Side-chain swaps in a minibinder for a response regulator domain

The binder covers a patch of helix and neighboring loops, with both oily and charged side chains, on a response regulatory domain-containing protein from Hyphomicrobiales. Every structure and outcome here is a computer prediction, untested in the laboratory.

Target sequence: MPRILVVDDEPLISMMVEDWLTELGCEVVGPVRSVADGIEFATAAALDGAILDIRLGDGDSYPLARALLSRGIPFAFATGQGDGGLEADFENQLILMKPFDFASVQDVVGKLLASQVTP

Starting binder, 87 residues: SSSEEERFSFEEVEDFAEQIYLFVAKRVARKRRQGEPVDPDEVDELLDQGAEYIVESSGLPEEEEDEITEIFQELRVPVIAKFKRMQ

Predicted complex (target, then binder):
Amino acid sequence: MPRILVVDDEPLISMMVEDWLTELGCEVVGPVRSVADGIEFATAAALDGAILDIRLGDGDSYPLARALLSRGIPFAFATGQGDGGLEADFENQLILMKPFDFASVQDVVGKLLASQVTP
Amino acid sequence: SSSEEERFSFEEVEDFAEQIYLFVAKRVARKRRQGEPVDPDEVDELLDQGAEYIVESSGLPEEEEDEITEIFQELRVPVIAKFKRMQ
Repeated sequence: MPRILVVDDEPLISMMVEDWLTELGCEVVGPVRSVADGIEFATAAALDGAILDIRLGDGDSYPLARALLSRGIPFAFATGQGDGGLEADFENQLILMKPFDFASVQDVVGKLLASQVTP
Repeated sequence: SSSEEERFSFEEVEDFAEQIYLFVAKRVARKRRQGEPVDPDEVDELLDQGAEYIVESSGLPEEEEDEITEIFQELRVPVIAKFKRMQ
């Protein structure tokens, strides 16, 4: 059962994504709503992937993304029109565009899990 | 171009609004099957969070926020009916 970290500061969205990930056969880690609450998960938790909202109440999620990169854990950024562009270090990361639906999450999760072992 | 960003906003807003209403309907149905009371204020709070999320994540101008809210409110009845037919 793939373990997916979810970081999003909107309670409804976190609940919807958790429900969708469970339907996809994933185990949700978190969900958490802030960089401060997510950093221990990003640095130490057993994870197969992550979905990170790029803007959180206590800053952007780049510290979490850097921790995941250092561990080789694939992730996607959830981003919307008002969030601006990604830092250059992350411009090749998977993007989940807001507003997103079940099909979008399903597609991103499939790509995340395929990238773990793709030769 | 800015027009591509704005165009993609409204159609996706409607699709996402439907997903929110379907999620809330599933939650209500689950509570009823479990014999739990359904609190109308909780339902309204979830829907308000959904509308706010759509407005904030869309990047659309302030004058279009009322239009998004109207679209969201107008979808409630047909989406609930669609959910009941799917049961």

The binder meets the target with its opening loop and first two helices. Each candidate applies several swaps to the best design so far and is compared with it, so an outcome belongs to the whole set.

1. Q: What do S2N, E5Y, F16V and Y53W do to the starting design? A: The candidate is predicted to bind better and becomes the best design so far. In helix 1, the smaller Val16 keeps target Pro99 but gives up Ile13 and Phe100. In helix 2, Trp53 retains Tyr53's contacts with target Ile13 and Lys98, leaves Glu10, and adds Pro99 and Phe100. Its broad ring may take over surface that Phe16 vacates. Binder Lys26 also gains a salt bridge to target Asp19, while loop positions 2 and 5 make no lasting contact.

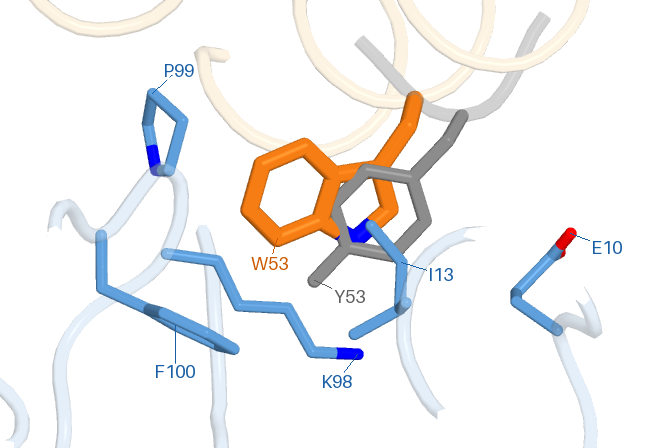
Y53W beside target Glu10, Ile13, Lys98, Pro99 and Phe100, with the old side chain gray, the new one orange and target residues blue. Each close-up shows one of several predicted models, with close polar atoms joined by dashes; some don't hold up in repeat predictions, and the text doesn't count them.

2. Q: How do R30F, E56Q, S57T and S58Q fare? A: The predicted effect is negative, and the swaps are dropped. Phe30 cannot make Arg30's salt bridge to target Asp19. In helix 2, Thr57 keeps the backbone hydrogen bond to target Gln81 and the contact with Lys98, but loses Pro99, which binder Gln58 now touches. Gln56 removes a like-charge pairing with target Glu10, apparently too little to compensate.

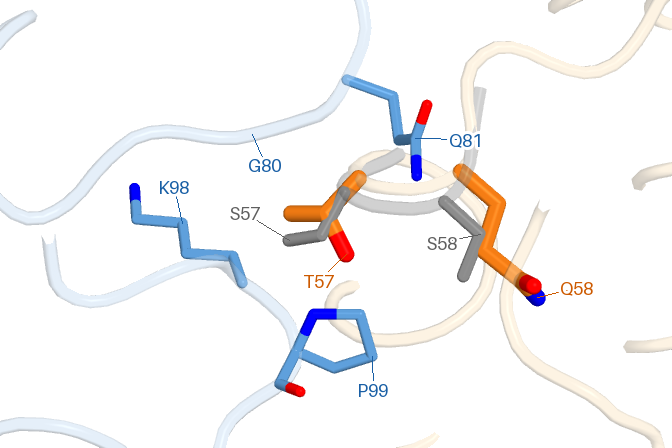
S57T and S58Q with target Gly80, Gln81, Lys98 and Pro99.

3. Q: What follows from V16W, Q19R and G59F? A: The candidate is predicted to bind far worse and is set aside. Trp16 spreads across target Pro99, Phe100 and Asp101. Arg19 forms a salt bridge with Asp101, but Gln19's hydrogen bond to the target's Phe102 backbone goes. Loop residue 59 still only grazes target Gln81. Binder Ile20, Lys26 and Ser57 lose their links to target Met16, Asp19 and Gln81 respectively, suggesting that added bulk shifts the fit.

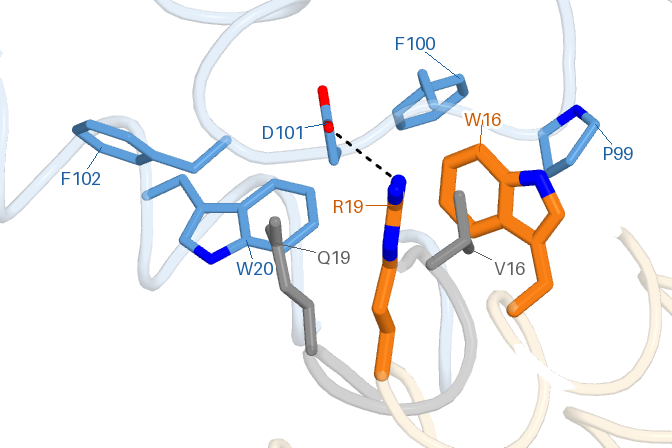
V16W and Q19R with target Trp20, Pro99, Phe100, Asp101 and Phe102.

4. Q: What about V16E, R27M and Q49L? A: They come out far behind in the prediction and are not kept. Glu16 reaches target Pro99 and Phe100 but brings a negative charge near Asp101, a plausible source of repulsion. Binder position 27 still just brushes target Met15, and Leu49 has less contact with target Leu12 than Gln49 had.

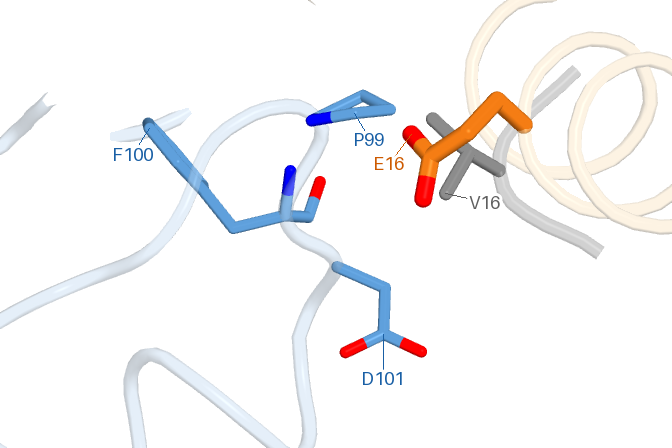
V16E with target Pro99, Phe100 and Asp101.

5. Q: How does the complex respond to R27Y, K31R and Q49R? A: The swaps are predicted to stabilize it, making this the best design so far. In helix 1, Tyr27 rests against target Met15, which Arg27 scarcely reached; aromatic rings pair well with methionine. In helix 2, Arg49 moves from target Leu12 to the oppositely charged Glu10, though without a salt bridge. Binder Glu56 no longer sits near Glu10, and Arg31 makes no lasting contact. The changes at 27 and 49 could both contribute.

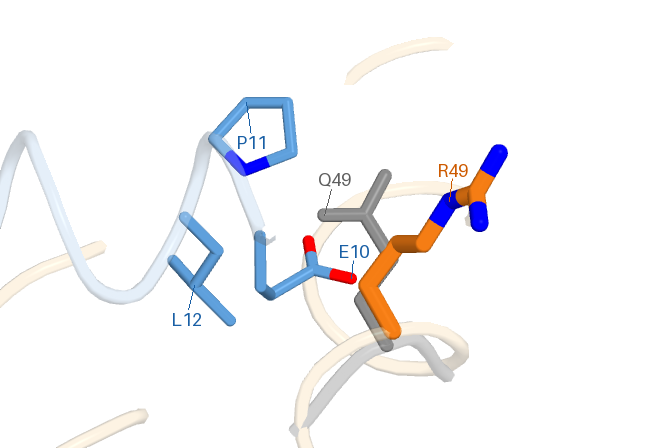
Q49R with target Glu10, Pro11 and Leu12.

6. Q: What happens with E4F, F23L, K26I and Y27F? A: The candidate is predicted to bind far worse and is discarded. It has no reliable modelled placement, so only the old contacts offer clues. Binder Phe23 spanned target Leu12, Met15, Met16 and Asp19, and leucine offers less surface. Ile26 cannot reproduce Lys26's salt bridge to Asp19. Binder Tyr27 lay on target Met15, while Glu4 only skimmed Gln81.

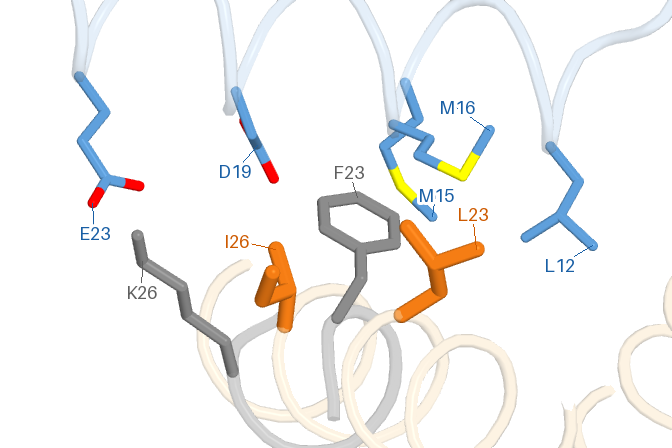
F23L and K26I with target Leu12, Met15, Met16, Asp19 and Glu23.

7. Q: Where do E6H, W53D and S57A leave the design? A: Far behind in the prediction, with no trustworthy docking, so they are dropped. Trp53 covered target Ile13, Lys98, Pro99 and Phe100, and a short, charged aspartate probably suits that largely nonpolar surface poorly. Binder Ser57, which lay against target Lys98 and Pro99, also loses its hydroxyl. Binder Glu6 had no regular partner.

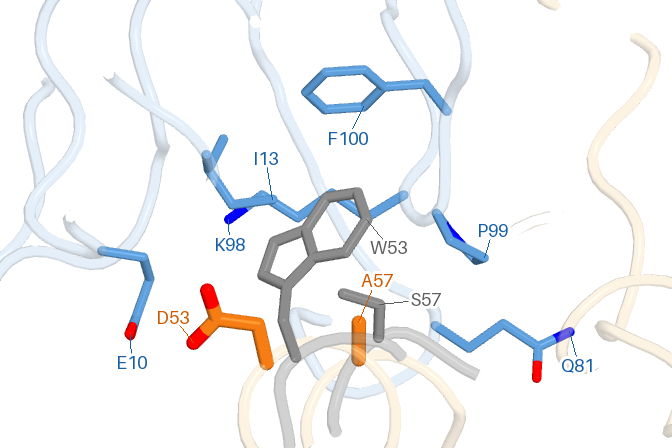
W53D and S57A with target Glu10, Ile13, Gln81, Lys98, Pro99 and Phe100.

8. Q: What is the effect of Y27F, R30Q, L46F and R49L? A: The candidate is predicted to bind about equally, and the best design so far stays. Phe27 keeps target Met15, and Phe46 in helix 2 adds Met15 to its contact with Leu12. Meanwhile Gln30 loses the salt bridge to target Asp19, Leu49 leaves target Glu10, and binder Glu56 again lies near that like charge. Gains may offset losses, but neither arginine appears indispensable.

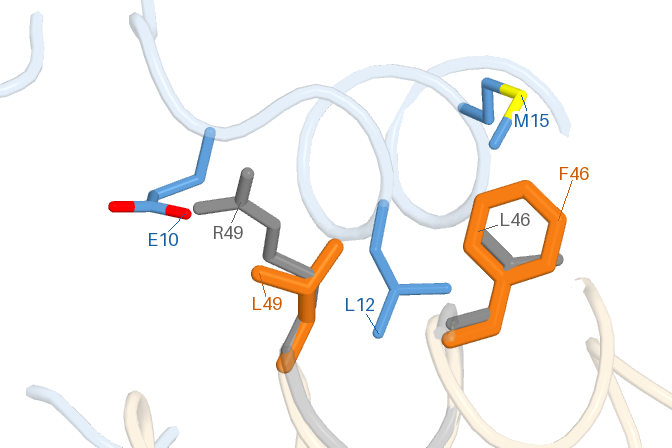
L46F and R49L with target Glu10, Leu12 and Met15.

9. Q: How do Y5L, E6T and Q19R compare? A: The predicted effect is strongly negative, and none is retained. Binder Tyr5 lies against target Gln81 in the best design so far, and Leu5 loses that contact. Thr6 remains unengaged. Arg19 rests on target Trp20, giving up Gln19's contact with Asp101 and hydrogen bond to the Phe102 backbone. That bond also vanished in candidate 3, suggesting that glutamine's amide fits here better than arginine.

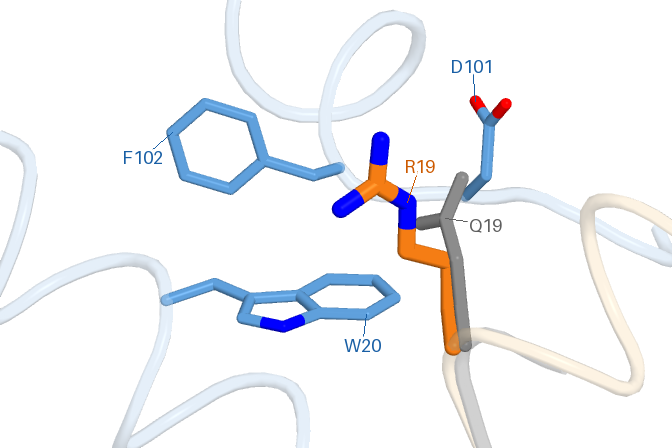
Q19R with target Trp20, Asp101 and Phe102.

10. Q: What comes of E6G, V16I, F23L and Y27R? A: They are predicted to destabilize the complex greatly and are rejected. Leu23 keeps target Met15, Met16 and Asp19 but misses Leu12, and binder Ile20 shifts from Met16 to Leu12. Arg27 touches Met15 and forms a salt bridge with Asp19, while binder Lys26 loses its own. Ile16 meets target Pro99 more fully, and Gly6 has no partner. Losing the ring at 23 may loosen the central packing.

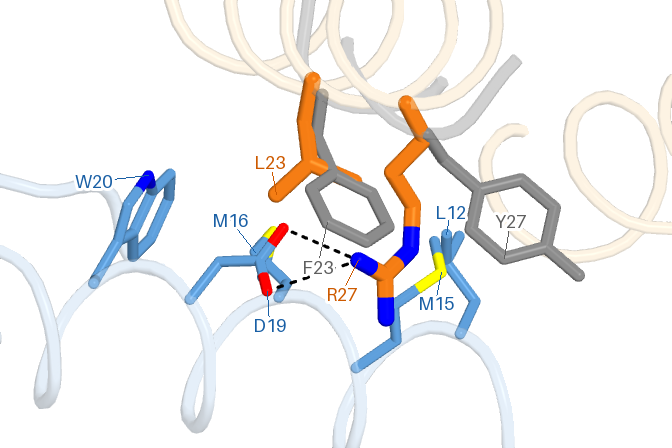
F23L and Y27R with target Leu12, Met15, Met16, Asp19 and Trp20.

11. Q: What do E4T, F8Y, S57W and S58Q bring? A: The candidate is predicted to bind much worse and is not adopted. Trp57 touches target Gly80 and Lys98 but loses Pro99 and the backbone hydrogen bond to Gln81. A large ring may keep the two backbones apart. The other changes look minor: Tyr8 stays on target Pro99, Gln58 remains marginal, and Thr4 loses a faint touch on Gln81.

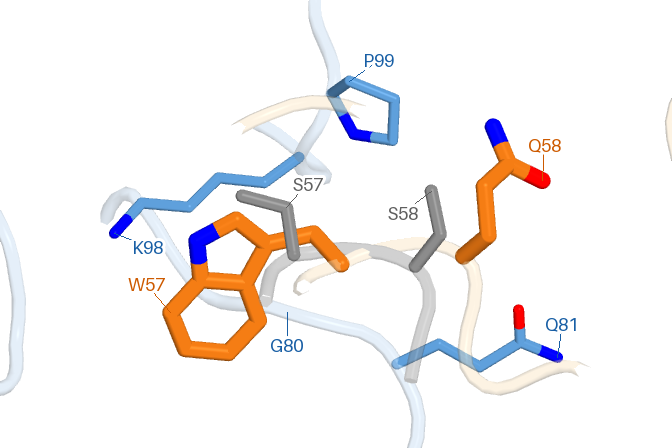
S57W and S58Q with target Gly80, Gln81, Lys98 and Pro99.

12. Q: How does the design take Y5R, F23E, R30N and W53M? A: It comes out far behind in the prediction, its position on the target uncertain, and the swaps are dropped. The binder loses the rings that met the target's helix (Phe23), its Pro99 region (Trp53) and Gln81 (Tyr5), along with Arg30's salt bridge. In the earlier arrangement, Glu23 would put a negative charge beside oily residues and target Asp19, which is probably unfavorable.

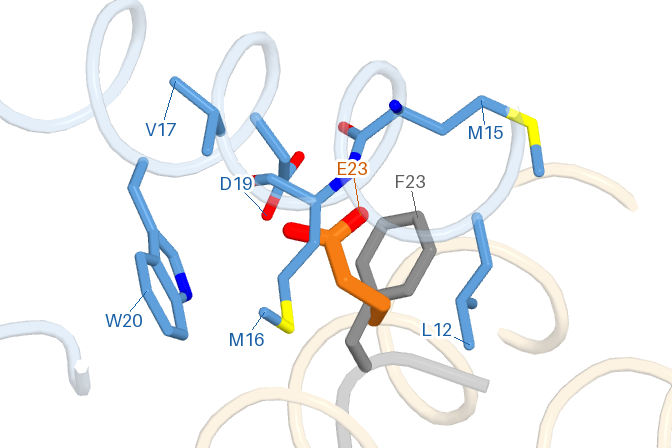
F23E, laid onto the earlier design's pose, with target Leu12, Met15, Met16, Val17, Asp19 and Trp20.

13. Q: What results from I20V, L46I and S57Y? A: The predicted effect is large and negative, so the best design so far stands. Val20 and Ile46 keep target Met16 and Leu12 respectively. Tyr57 touches target Gly80 and hydrogen-bonds to Asp83 and Lys98 but, like Trp57, loses Pro99 and the Gln81 backbone bond. Binder Lys26 and Arg49 also lose packing against target Asp19 and Glu10. The new bonds seem not to repay the altered fit.

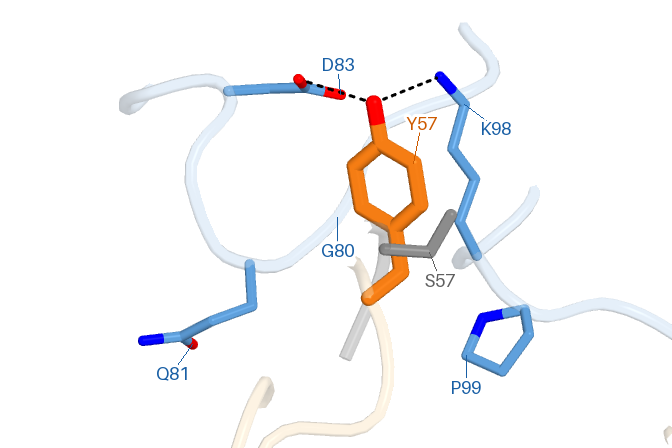
S57Y with target Gly80, Gln81, Asp83, Lys98 and Pro99.

14. Q: How do Y5H, I20F and L46H turn out? A: They are predicted to destabilize the complex substantially and are left out. Phe20 trades target Met16 for Leu12, His46 puts a more polar ring against that same leucine, and His5 loses target Gln81. Binder Lys26 and Arg49 again lose packing. Despite new contacts from binder Phe8 to target Met97 and binder Ile54 to target Pro99, the oily center may be less well matched.

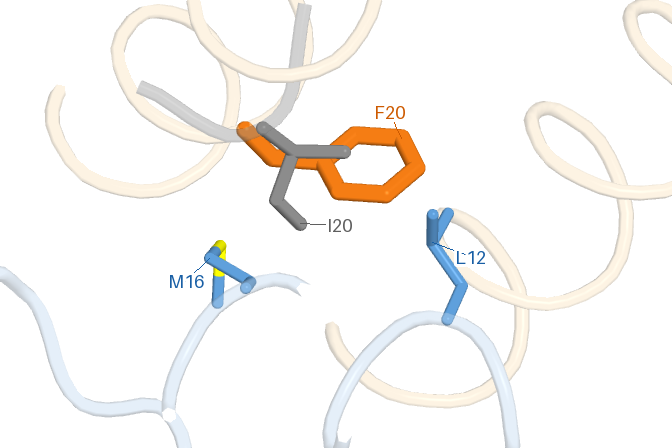
I20F with target Leu12 and Met16.

15. Q: What is the outcome of F8R, V16T, R49Y and G50S? A: The candidate is predicted to bind far worse and is passed over. In the opening loop, Arg8 leaves target Pro99 to hydrogen-bond with the Met97 backbone. Thr16 touches Pro99, but binder Ser57 loses it, so the proline may have poorer nonpolar cover. Tyr49 hardly reaches target Glu10, and binder position 50 still only skims target Leu12.

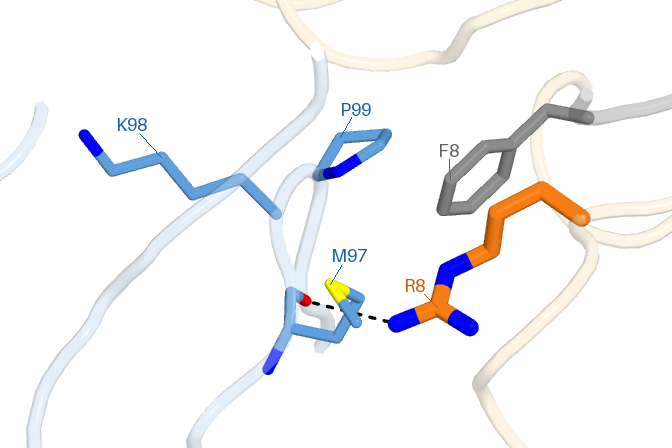
F8R with target Met97, Lys98 and Pro99.

16. Q: What do Y5F, F23H, G50L and S58D yield? A: They come out far behind in the prediction, without a dependable binding arrangement, and are discarded. His23 is smaller and more polar than the phenylalanine that covered target Leu12, Met15 and Met16. Leu50 adds bulk where glycine grazed target Leu12 and might crowd it. Phe5 and Asp58 alter residues near target Gln81. These explanations remain tentative.

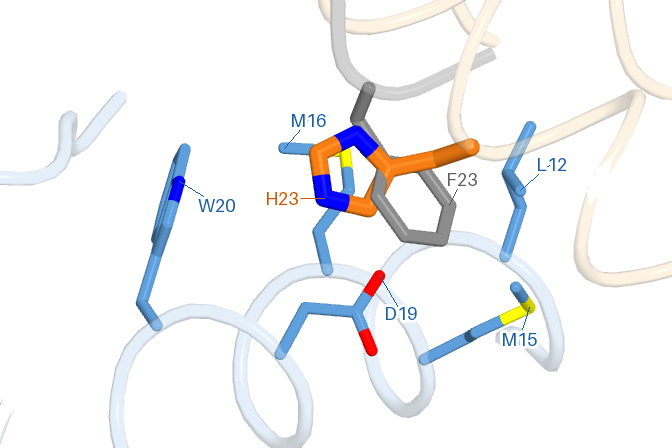
F23H with target Leu12, Met15, Met16, Asp19 and Trp20.

17. Q: How does the binder fare with I20R, L46E and R49M? A: It is predicted to bind much worse, with no clear placement, and the swaps are not kept. Arg20 and Glu46 put charges where Ile20 and Leu46 met target Met16 and Leu12, and burying charge against oily residues is usually costly. Met49 removes the positive charge near target Glu10, though candidate 8 tolerated that loss.

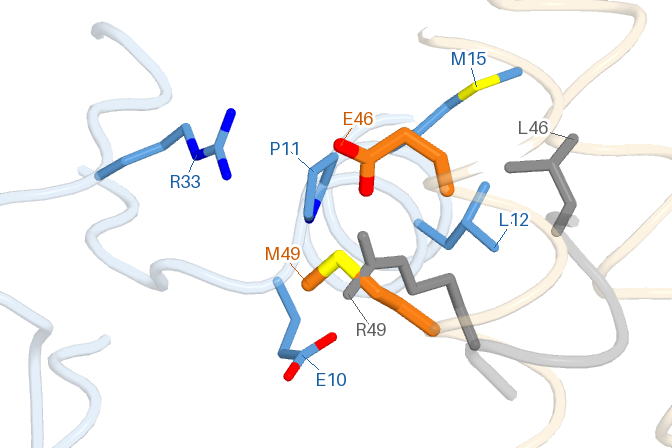
R49M and L46E with target Glu10, Pro11, Leu12, Met15 and Arg33.

18. Q: What changes with Y5K, I20Q, F23M and E56R? A: The predicted effect is negative, and the candidate is set aside. Met23 keeps all of Phe23's partners, Gln20 touches target Leu12 and Met16, and Arg56 gains a salt bridge to target Glu10. However, Lys5 loses target Gln81, and binder Lys26 and Arg49 lose packing. The contacts do not fully explain the result; a polar amide and a flexible methionine may fit the oily patch less snugly.

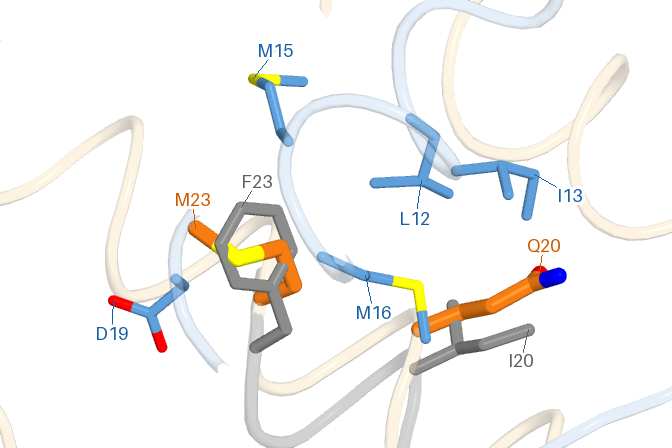
F23M and I20Q with target Leu12, Ile13, Met15, Met16 and Asp19.

The best design overall is candidate 5, carrying S2N, E5Y, F16V and Y53W together with R27Y, K31R and Q49R. It is predicted to bind far better than the start, and its modelled interface is confident, although binder Asp15 lies near the like-charged target Asp101.

Final binder: SNSEYERFSFEEVEDVAEQIYLFVAKYVARRRRQGEPVDPDEVDELLDRGAEWIVESSGLPEEEEDEITEIFQELRVPVIAKFKRMQ

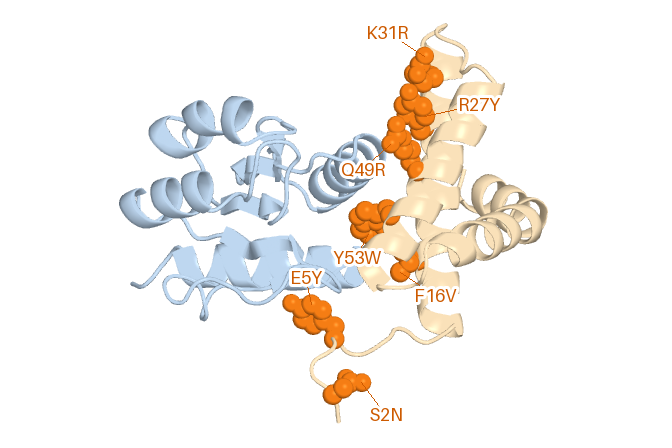
The whole final complex, with the target pale blue, the binder pale orange and side chains that differ from the start as orange spheres.

What does this target want? No swap was tested alone, so the advice rests on patterns. Over the target's Leu12, Met15 and Met16, the predictions favor nonpolar cover: phenylalanine at binder position 23, isoleucine at 20, an aromatic ring at 27, and leucine or perhaps phenylalanine at 46. Around target Ile13 and Lys98 to Phe100, they favor tryptophan at binder position 53, with a compact valine at 16 and phenylalanine at 8.

At the edges, the predictions favor binder Gln19 for its bond to the target's Phe102 backbone, and binder Ser57 and Tyr5 beside target Gln81. Positive residues suit the acidic rim, with binder Lys26 and Arg30 at target Asp19 and binder Arg49 at Glu10, though the arginines appear replaceable. The predictions disfavor charged or polar groups at binder positions 20, 23, 46 and 53, large rings at 57, arginine at 19, and an acid at 16. New salt bridges and hydrogen bonds are not expected to make up for disturbing this fit.